Student: The binder covers a sheet of strands and the neighbouring loops on the Stress responsive A/B Barrel Domain from Pseudobutyrivibrio.

The target is: MVKHIIIWTLQDKCFGPNLVTIKENMKSRLEALNGQIPGLQSIEVHTDCFSSSNGDVVMEAVFDDEDAVKSYKQNELRLEATKDVVVPFVDTTTHVEFEL

The starting design, a 91-residue minibinder, is: SQKVKQEQSKGESMSIDFDPKKFNKESDDFPDKIVDYLNKAFKEKSGENLSKEDIEEIKKAIEEYRNKGFSVIIIFLYAFQMMVEVYRRRQ

Predicted starting complex, target first:
């Protein structure tokens, strides 16, 4: 099994009255991928792990193997889920993959 | 070891090798060791050391997340993200 962890920081424009909604939409749309993508065992999104002033969002995903991770990154459902609720708001992405 | 990678919307990326087995979360010098490792990578990339203020800010964050019970790998990812943010501000 392979674990994939991402920390996203958000663009400055996100830090206002919509911050909570932006984070919750990211969580909701990404977690909806559970049961929809071959080789994805689980995906969890955390919006409150770090200081809220930084606007960080953490994704933890577990895959069957490294090939499942590669397929996930190109998967059309994942690309559609992230296109409108993740990509427009992310400033930076920090990530790691490792075998369990 | 694992490859930690940070990416920006501008297409620039930074990566670092990380082996969680080399760090003891229970030791008193855990924040120091994490920051020393990050500062080596920062110096290789930028030609300069992290400032005293940036080092203290990163150590304080490491302490906070250790106290909250986060894993070594998650603490390192966050500390690495903080270091990369310092690097970007200097560009």
């Amino acid at each position: 099994m392979v674990k994939h962890i991402i920390i996203w920081t958000l663009q400055d424009k996100c830090f206002g009255p919509n911050l909570v909604t932006i984070k919750e939409n990211m969580k909701s749309r990404l977690e909806a991928l559970n049961g929809q993508i071959p080789g994805l065992q689980s995906i969890e999104v955390h919006t409150d792990c770090f200081s809220s002033s930084n606007g960080d969002v953490v994704m933890e995903a577990v895959f069957d193997d490294e090939d499942a991770v590669k397929s996930y990154k190109q998967n059309e459902l994942r690309l559609e889920a992230t296109k409108d609720v993740v990509v427009p708001f992310v400033d930076t992405t920090t990530h790691v993959e490792f075998e369990l | 070891s694992q490859k930690v990678k940070q990416e920006q919307s501008k297409g620039e990326s930074m990566s670092i090798d990380f082996d969680p087995k080399k760090f003891n979360k229970e030791s008193d010098d855990f924040p120091d060791k994490i920051v020393d490792y990050l500062n080596k990578a920062f110096k290789e990339k930028s030609g300069e050391n992290l400032s005293k203020e940036d080092i203290e800010e990163i150590k304080k964050a490491i302490e906070e997340y250790r106290n909250k019970g986060f894993s070594v790998i998650i603490i390192f990812l966050y500390a690495f993200q903080m270091m990369v943010e310092v690097y970007r501000r200097r560009q």

Tutor: Every structure and binding outcome here is computed, and none is measured. Each mutation is in the binder, and each mutant is compared with the baseline, the best design so far.

Student: If Leu77 to Glu goes into the binder, is the complex more or less stable?

Tutor: Far less stable, by prediction. Leu77, in helix 3, rests against target Ile5, Ile7, Thr94 and Val96, whereas the mutant cannot be placed reliably. Burying a charge on this largely nonpolar patch is probably costly.

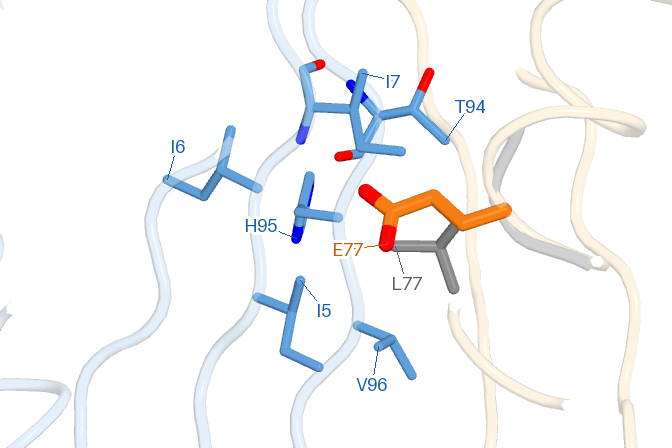
Leu77 to Glu, overlaid on the earlier pose near target Ile5, Ile7 and Val96, with the old side chain gray, the new orange and target residues blue. These views use one predicted model apiece and draw its polar contacts as dashes; the text counts only contacts that most of the models share.

Student: How does Leu77 to Met affect recognition of the target?

Tutor: Predicted recognition improves greatly, and this becomes the baseline. Met77 keeps leucine's partners and adds target His95, perhaps because its longer, flexible chain fits the sheet better. Elsewhere, binder Glu64 gains hydrogen bonds to target Ser51, and binder Lys68 bonds to the backbone of target Cys49, while binder Gln2, Ile73 and Gln81 give up contacts.

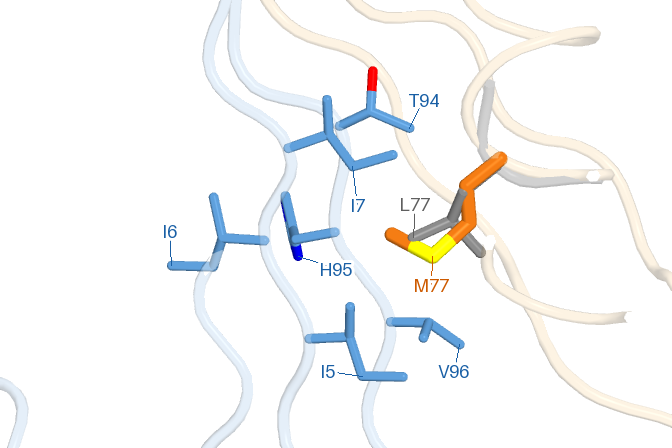
Leu77 to Met, beside target Ile5, Ile7 and His95.

Student: Would Met77 to Ile compromise the binder's hold?

Tutor: Yes, the predicted hold is far weaker. Isoleucine retains the other partners but misses target His95, and binder Tyr78 loses its hydrogen bond to target Asp56. Being hydrophobic is apparently not enough in this baseline.

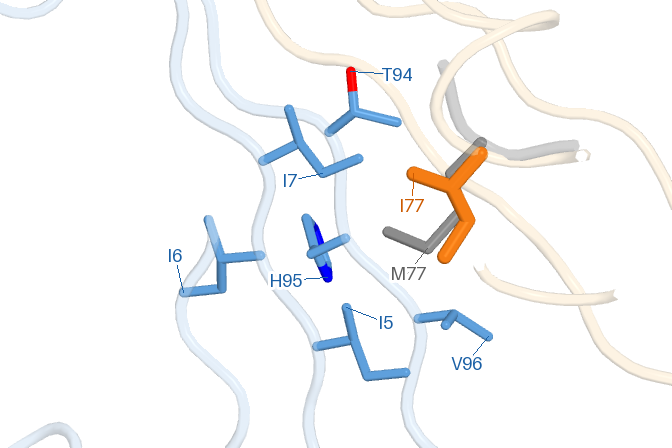
Met77 to Ile, beside target Ile7, His95 and Val96.

Student: Does Ile74 to Met leave binding unchanged?

Tutor: No, predicted binding drops sharply. This helix 3 residue stays against target Ile5 but trades target Glu60 for Val58, and binder Lys68 lets go of target Cys49. The branched isoleucine may seat the helix better.

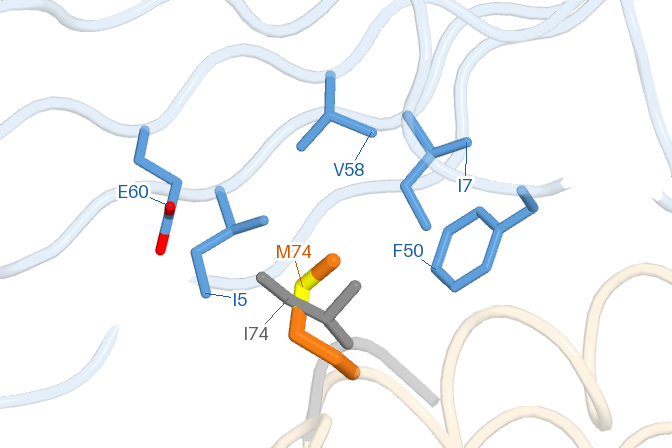
Ile74 to Met, near target Ile5, Val58 and Glu60.

Student: Do Lys68 to Asp and Phe80 to Tyr together bring stronger binding?

Tutor: No, modelled binding weakens greatly. Lys68, in helix 2, lies against target Cys49 and bonds to its backbone, while Asp68 only grazes target Ser51. Either ring at position 80 just brushes target Thr94. The lost loop contacts are a plausible cause, but neither mutation is seen alone.

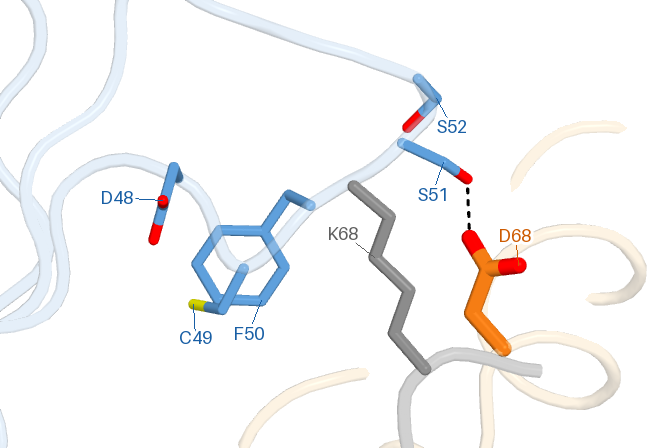
Lys68 to Asp, near target Asp48, Cys49 and Ser51.

Student: With Val4 to Leu and Glu7 to His, is the complex more or less stable?

Tutor: It is predicted to be much less stable. Both strand 1 positions keep their contacts, position 4 against target Val96 and position 7 paired with the backbone of target Thr93. Contacts shift elsewhere, including a new salt bridge from binder Arg88 to target Asp91, but nothing clearly explains the drop or singles out either mutation.

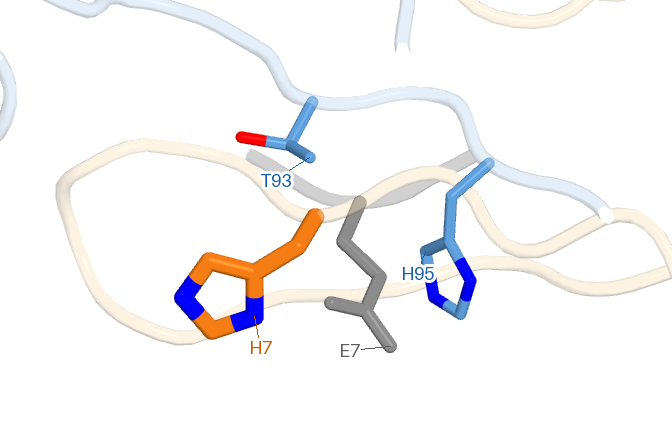
Glu7 to His, beside target Thr93 and His95.

Student: What does Lys5 to Thr do to recognition?

Tutor: Predicted recognition looks essentially the same, so the baseline stays. Either strand 1 residue leans on target His95 and makes a backbone hydrogen bond with it, which needs no particular side chain.

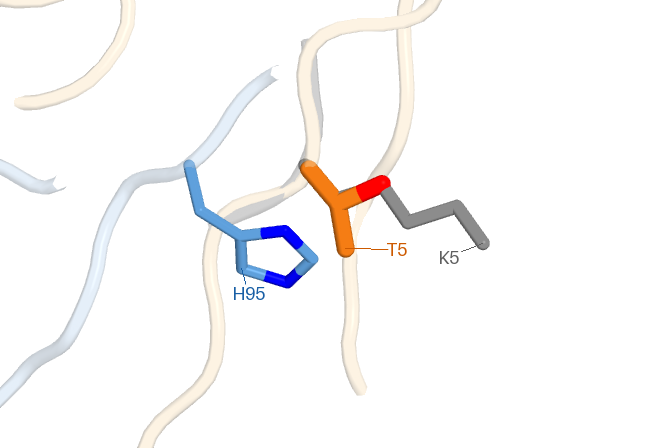
Lys5 to Thr, beside target His95.

Student: Is Lys3 to Val likely to loosen the hold?

Tutor: Unlikely; the computed hold stays about the same. Both residues, in strand 1, only skim target His95 and Val96, so there seems little to gain or lose.

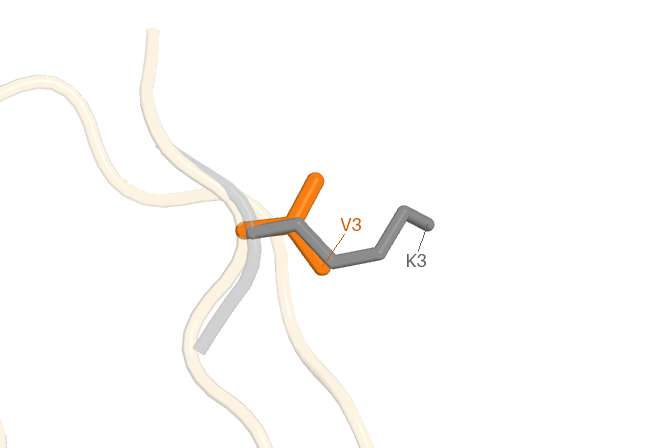
Lys3 to Val, with no target residue near enough to draw.

Student: Does Tyr78 to Phe leave binding as it is?

Tutor: Yes, roughly, in the prediction. This helix 3 ring keeps target Ile7 and Asp56 as neighbours and exchanges target Phe50 for Val58. Removing the hydroxyl removes the hydrogen bond to Asp56, which therefore seems dispensable.

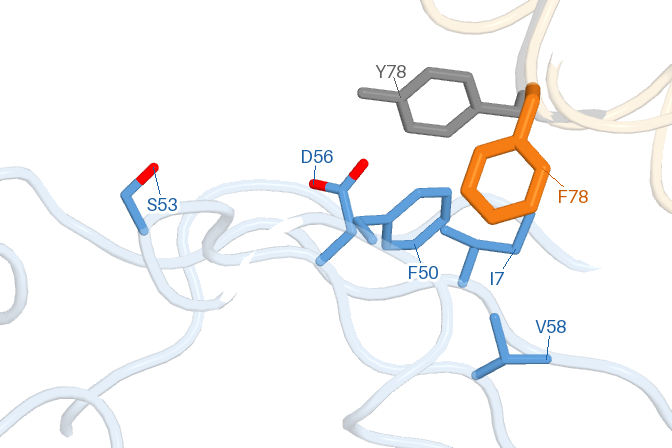
Tyr78 to Phe, among target Ile7, Phe50, Asp56 and Val58.

Student: Does Gln6 to Glu strengthen binding?

Tutor: No, predicted binding weakens. Either strand 1 residue makes only glancing contact with target Thr92, Thr93 and Thr94. Binder Glu64 loses its bond to the backbone of target Ser51, but the local contacts offer no explanation.

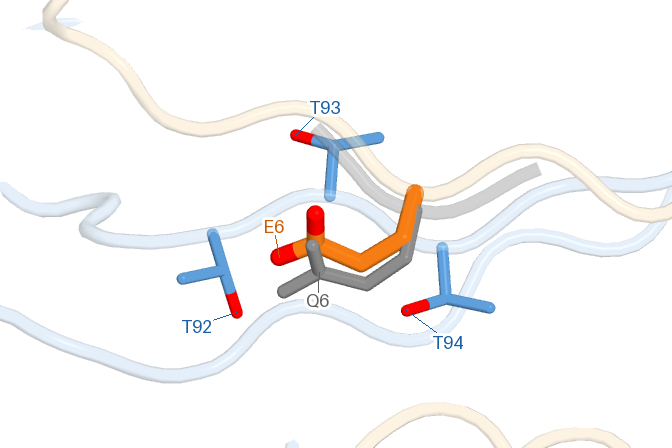
Gln6 to Glu, beside target Thr92, Thr93 and Thr94.

Student: Would Met77 to Ala make the complex more or less stable?

Tutor: Far less stable, as modelled. Alanine loses target Ile5 and His95 and scarcely reaches target Ile7, Thr94 and Val96. This baseline appears to depend on the packing that methionine supplies.

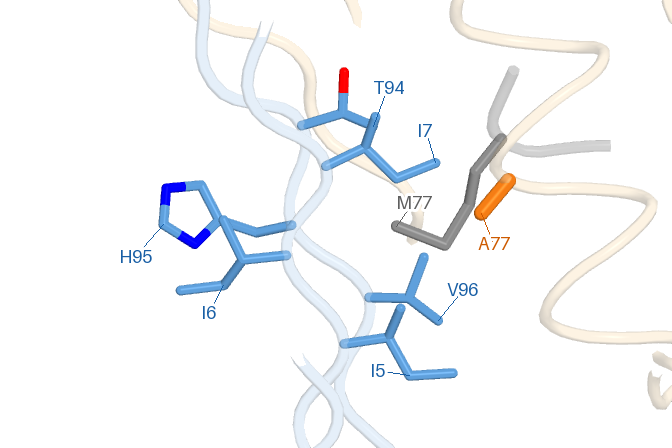
Met77 to Ala, near target Ile5, Ile7 and His95.

Student: Can you explain the effect of Met77 to Trp on recognition?

Tutor: Predicted recognition suffers badly. The binder adopts a different pose, with Trp77 against target Ile7 and Thr9 and away from methionine's other partners. The bulky ring probably cannot fit the original arrangement.

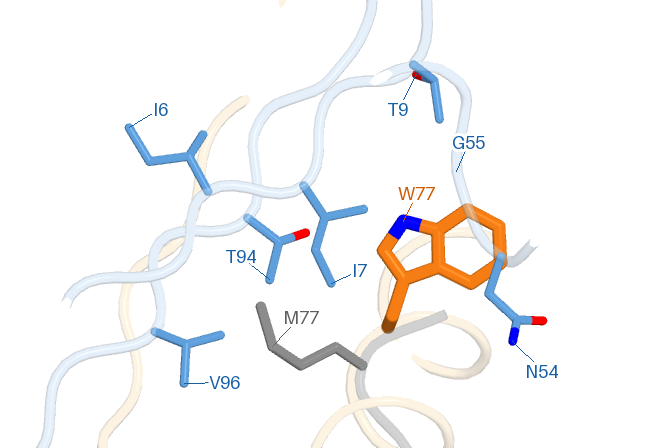
Met77 to Trp, near target Ile7, Thr9 and Thr94.

Student: Would Tyr65 to His compromise the hold?

Tutor: Probably not; the expected hold is about the same. Both helix 2 residues sit against target Phe50, suggesting that a smaller ring serves that contact adequately.

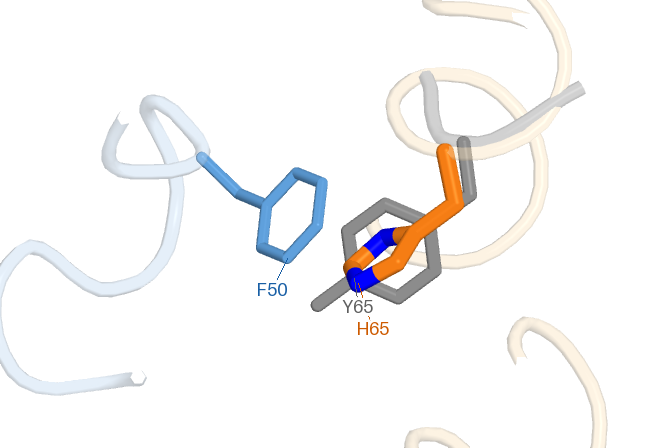
Tyr65 to His, beside target Phe50.

Student: Is binding unchanged by Lys5 to Thr combined with Ser9 to Lys?

Tutor: No, predicted binding goes up, and both mutations join the baseline. Thr5 preserves the contacts with target His95. In the loop after strand 1, Ser9 brushes target Asp91, while Lys9 also lightly reaches target Gln11 and Val90. Since Thr5 alone is neutral, Lys9 probably supplies the gain, by itself or with Thr5, perhaps through attraction to the acidic Asp91.

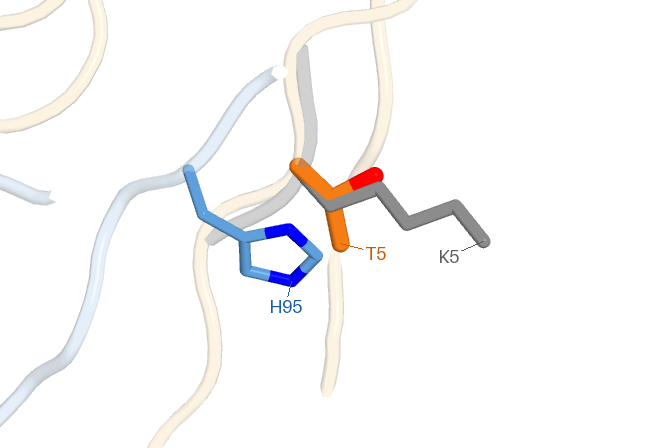
Lys5 to Thr, next to target His95.

Student: Does Glu7 to Gln give stronger binding than this baseline?

Tutor: No, computed binding roughly matches it, and Glu7 stays. Glutamine keeps the backbone pairing with target Thr93 but drops a hydrogen bond to target His95, while binder Lys68 gains a salt bridge with target Asp48. These changes may be minor or may cancel.

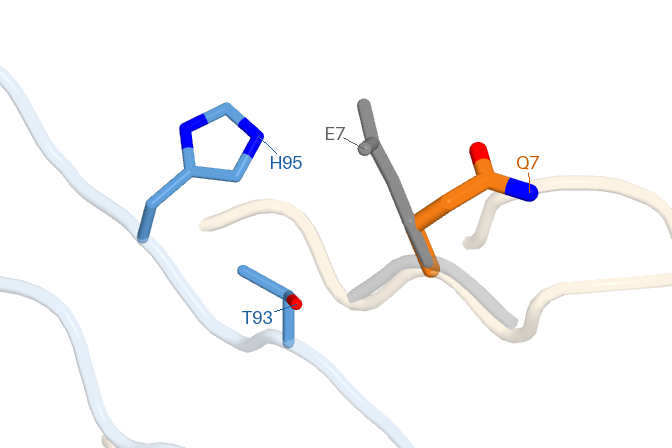
Glu7 to Gln, beside target Thr93 and His95.

Student: If Gln8 to Asn goes in, is the complex more or less stable?

Tutor: More stable, by prediction, so Asn8 enters the baseline. Both strand 1 residues hardly meet target Asp91 and Thr92. However, binder Gln6 now settles against Thr92 and binder Lys9 against Asp91, although binder Glu7 loses its bond to target His95. The shorter side chain may help its neighbours approach.

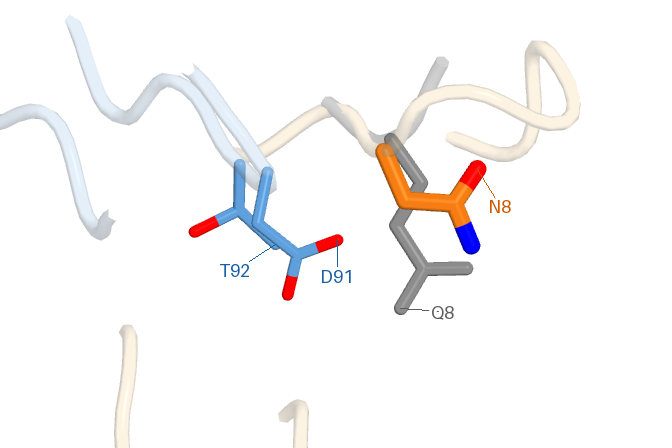
Gln8 to Asn, near target Asp91 and Thr92.

Student: How do Lys9 to Tyr and Met77 to Thr together affect recognition?

Tutor: Modelled recognition suffers. Tyr9 lacks lysine's charge and only grazes target Asp91. Thr77 keeps target Ile7 and Thr94 but loses target Ile5, His95 and Val96. Either mutation, or both, could be responsible.

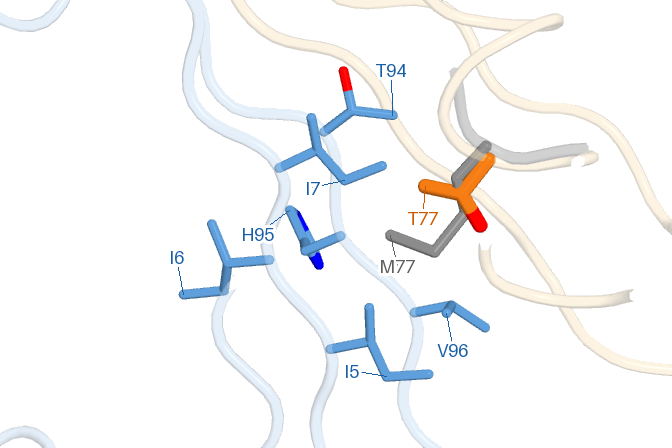
Met77 to Thr, near target Ile5, Ile7 and Thr94.

Student: Would Met77 to Ala compromise the hold of the present baseline?

Tutor: Unlikely; the predicted hold stays about the same, and the baseline keeps Met77. Alanine again gives up the packing, just skimming target Ile7 and Thr94. Meanwhile, binder Gln81 rests on Thr94 and binder Lys68 bonds to the backbone of target Asp48. The mutations in and beside strand 1 may make position 77 less critical than before, though the contacts do not settle this.

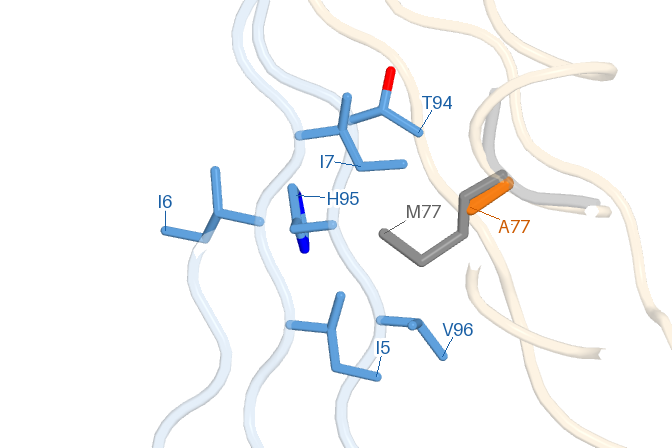
Met77 to Ala, beside target Ile7, Thr94 and Val96.

Student: Does Asn8 to Tyr leave binding unchanged?

Tutor: No, predicted binding goes down. Tyr8 retains only a faint contact with target Thr92. Binder Gln6 and Lys9 lose their packing against target Thr92 and Asp91, the same contacts that appear with Asn8. That fits the idea that a compact residue here helps its neighbours.

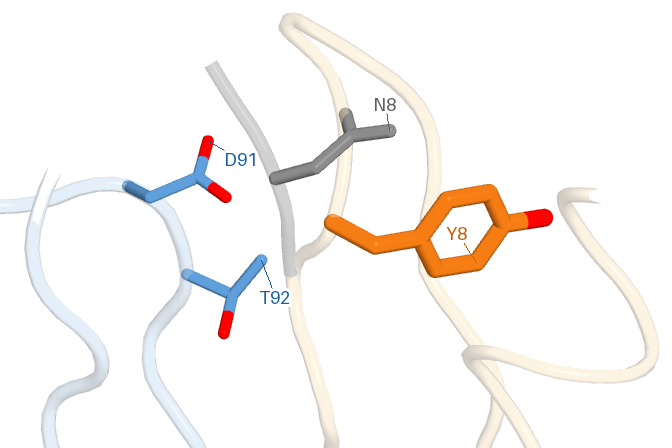
Asn8 to Tyr, near target Asp91 and Thr92.

Student: Which design comes out best overall?

Tutor: The one carrying Lys5 to Thr, Gln8 to Asn, Ser9 to Lys and Leu77 to Met. It is predicted to bind far better than the start, with a confidently modelled interface.

Its sequence is: SQKVTQENKKGESMSIDFDPKKFNKESDDFPDKIVDYLNKAFKEKSGENLSKEDIEEIKKAIEEYRNKGFSVIIIFMYAFQMMVEVYRRRQ

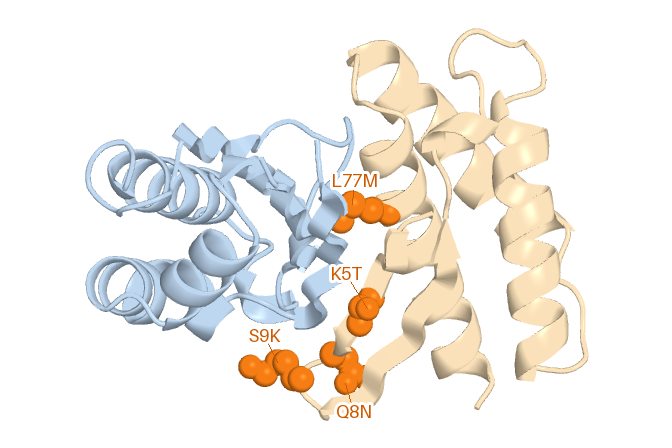
The whole final complex, with the target pale blue, the binder pale orange and side chains that differ from the start as orange spheres.

Student: What does this target want from a binder?

Tutor: The predictions favor nonpolar packing from helix 3 onto the sheet, with binder Ile74, Met77 and Tyr78 covering the area around target Ile5 and Ile7. Position 74 prefers isoleucine to methionine, and 78 accepts tyrosine or phenylalanine. At 77 they favor flexible methionine and disfavor a negative charge, branching or great bulk. Alanine is tolerated there only in the design that already has Thr5, Asn8 and Lys9.

They also favor a strand whose positions 5 and 7 pair with the backbone of target His95 and Thr93, followed by a compact Asn8 and a positive Lys9 near target Asp91. Positions 3 and 5 allow some variation, but glutamate at 6, tyrosine at 8 and the combination of Leu4 with His7 are best avoided.

Helix 2 covers the target loop from Asp48 to Ser51. There the favored design has a ring at 65 against target Phe50, Glu64 hydrogen bonding to target Ser51, and a positive Lys68 beside target Asp48. The predictions argue against replacing that lysine with aspartate, at least together with tyrosine at binder position 80.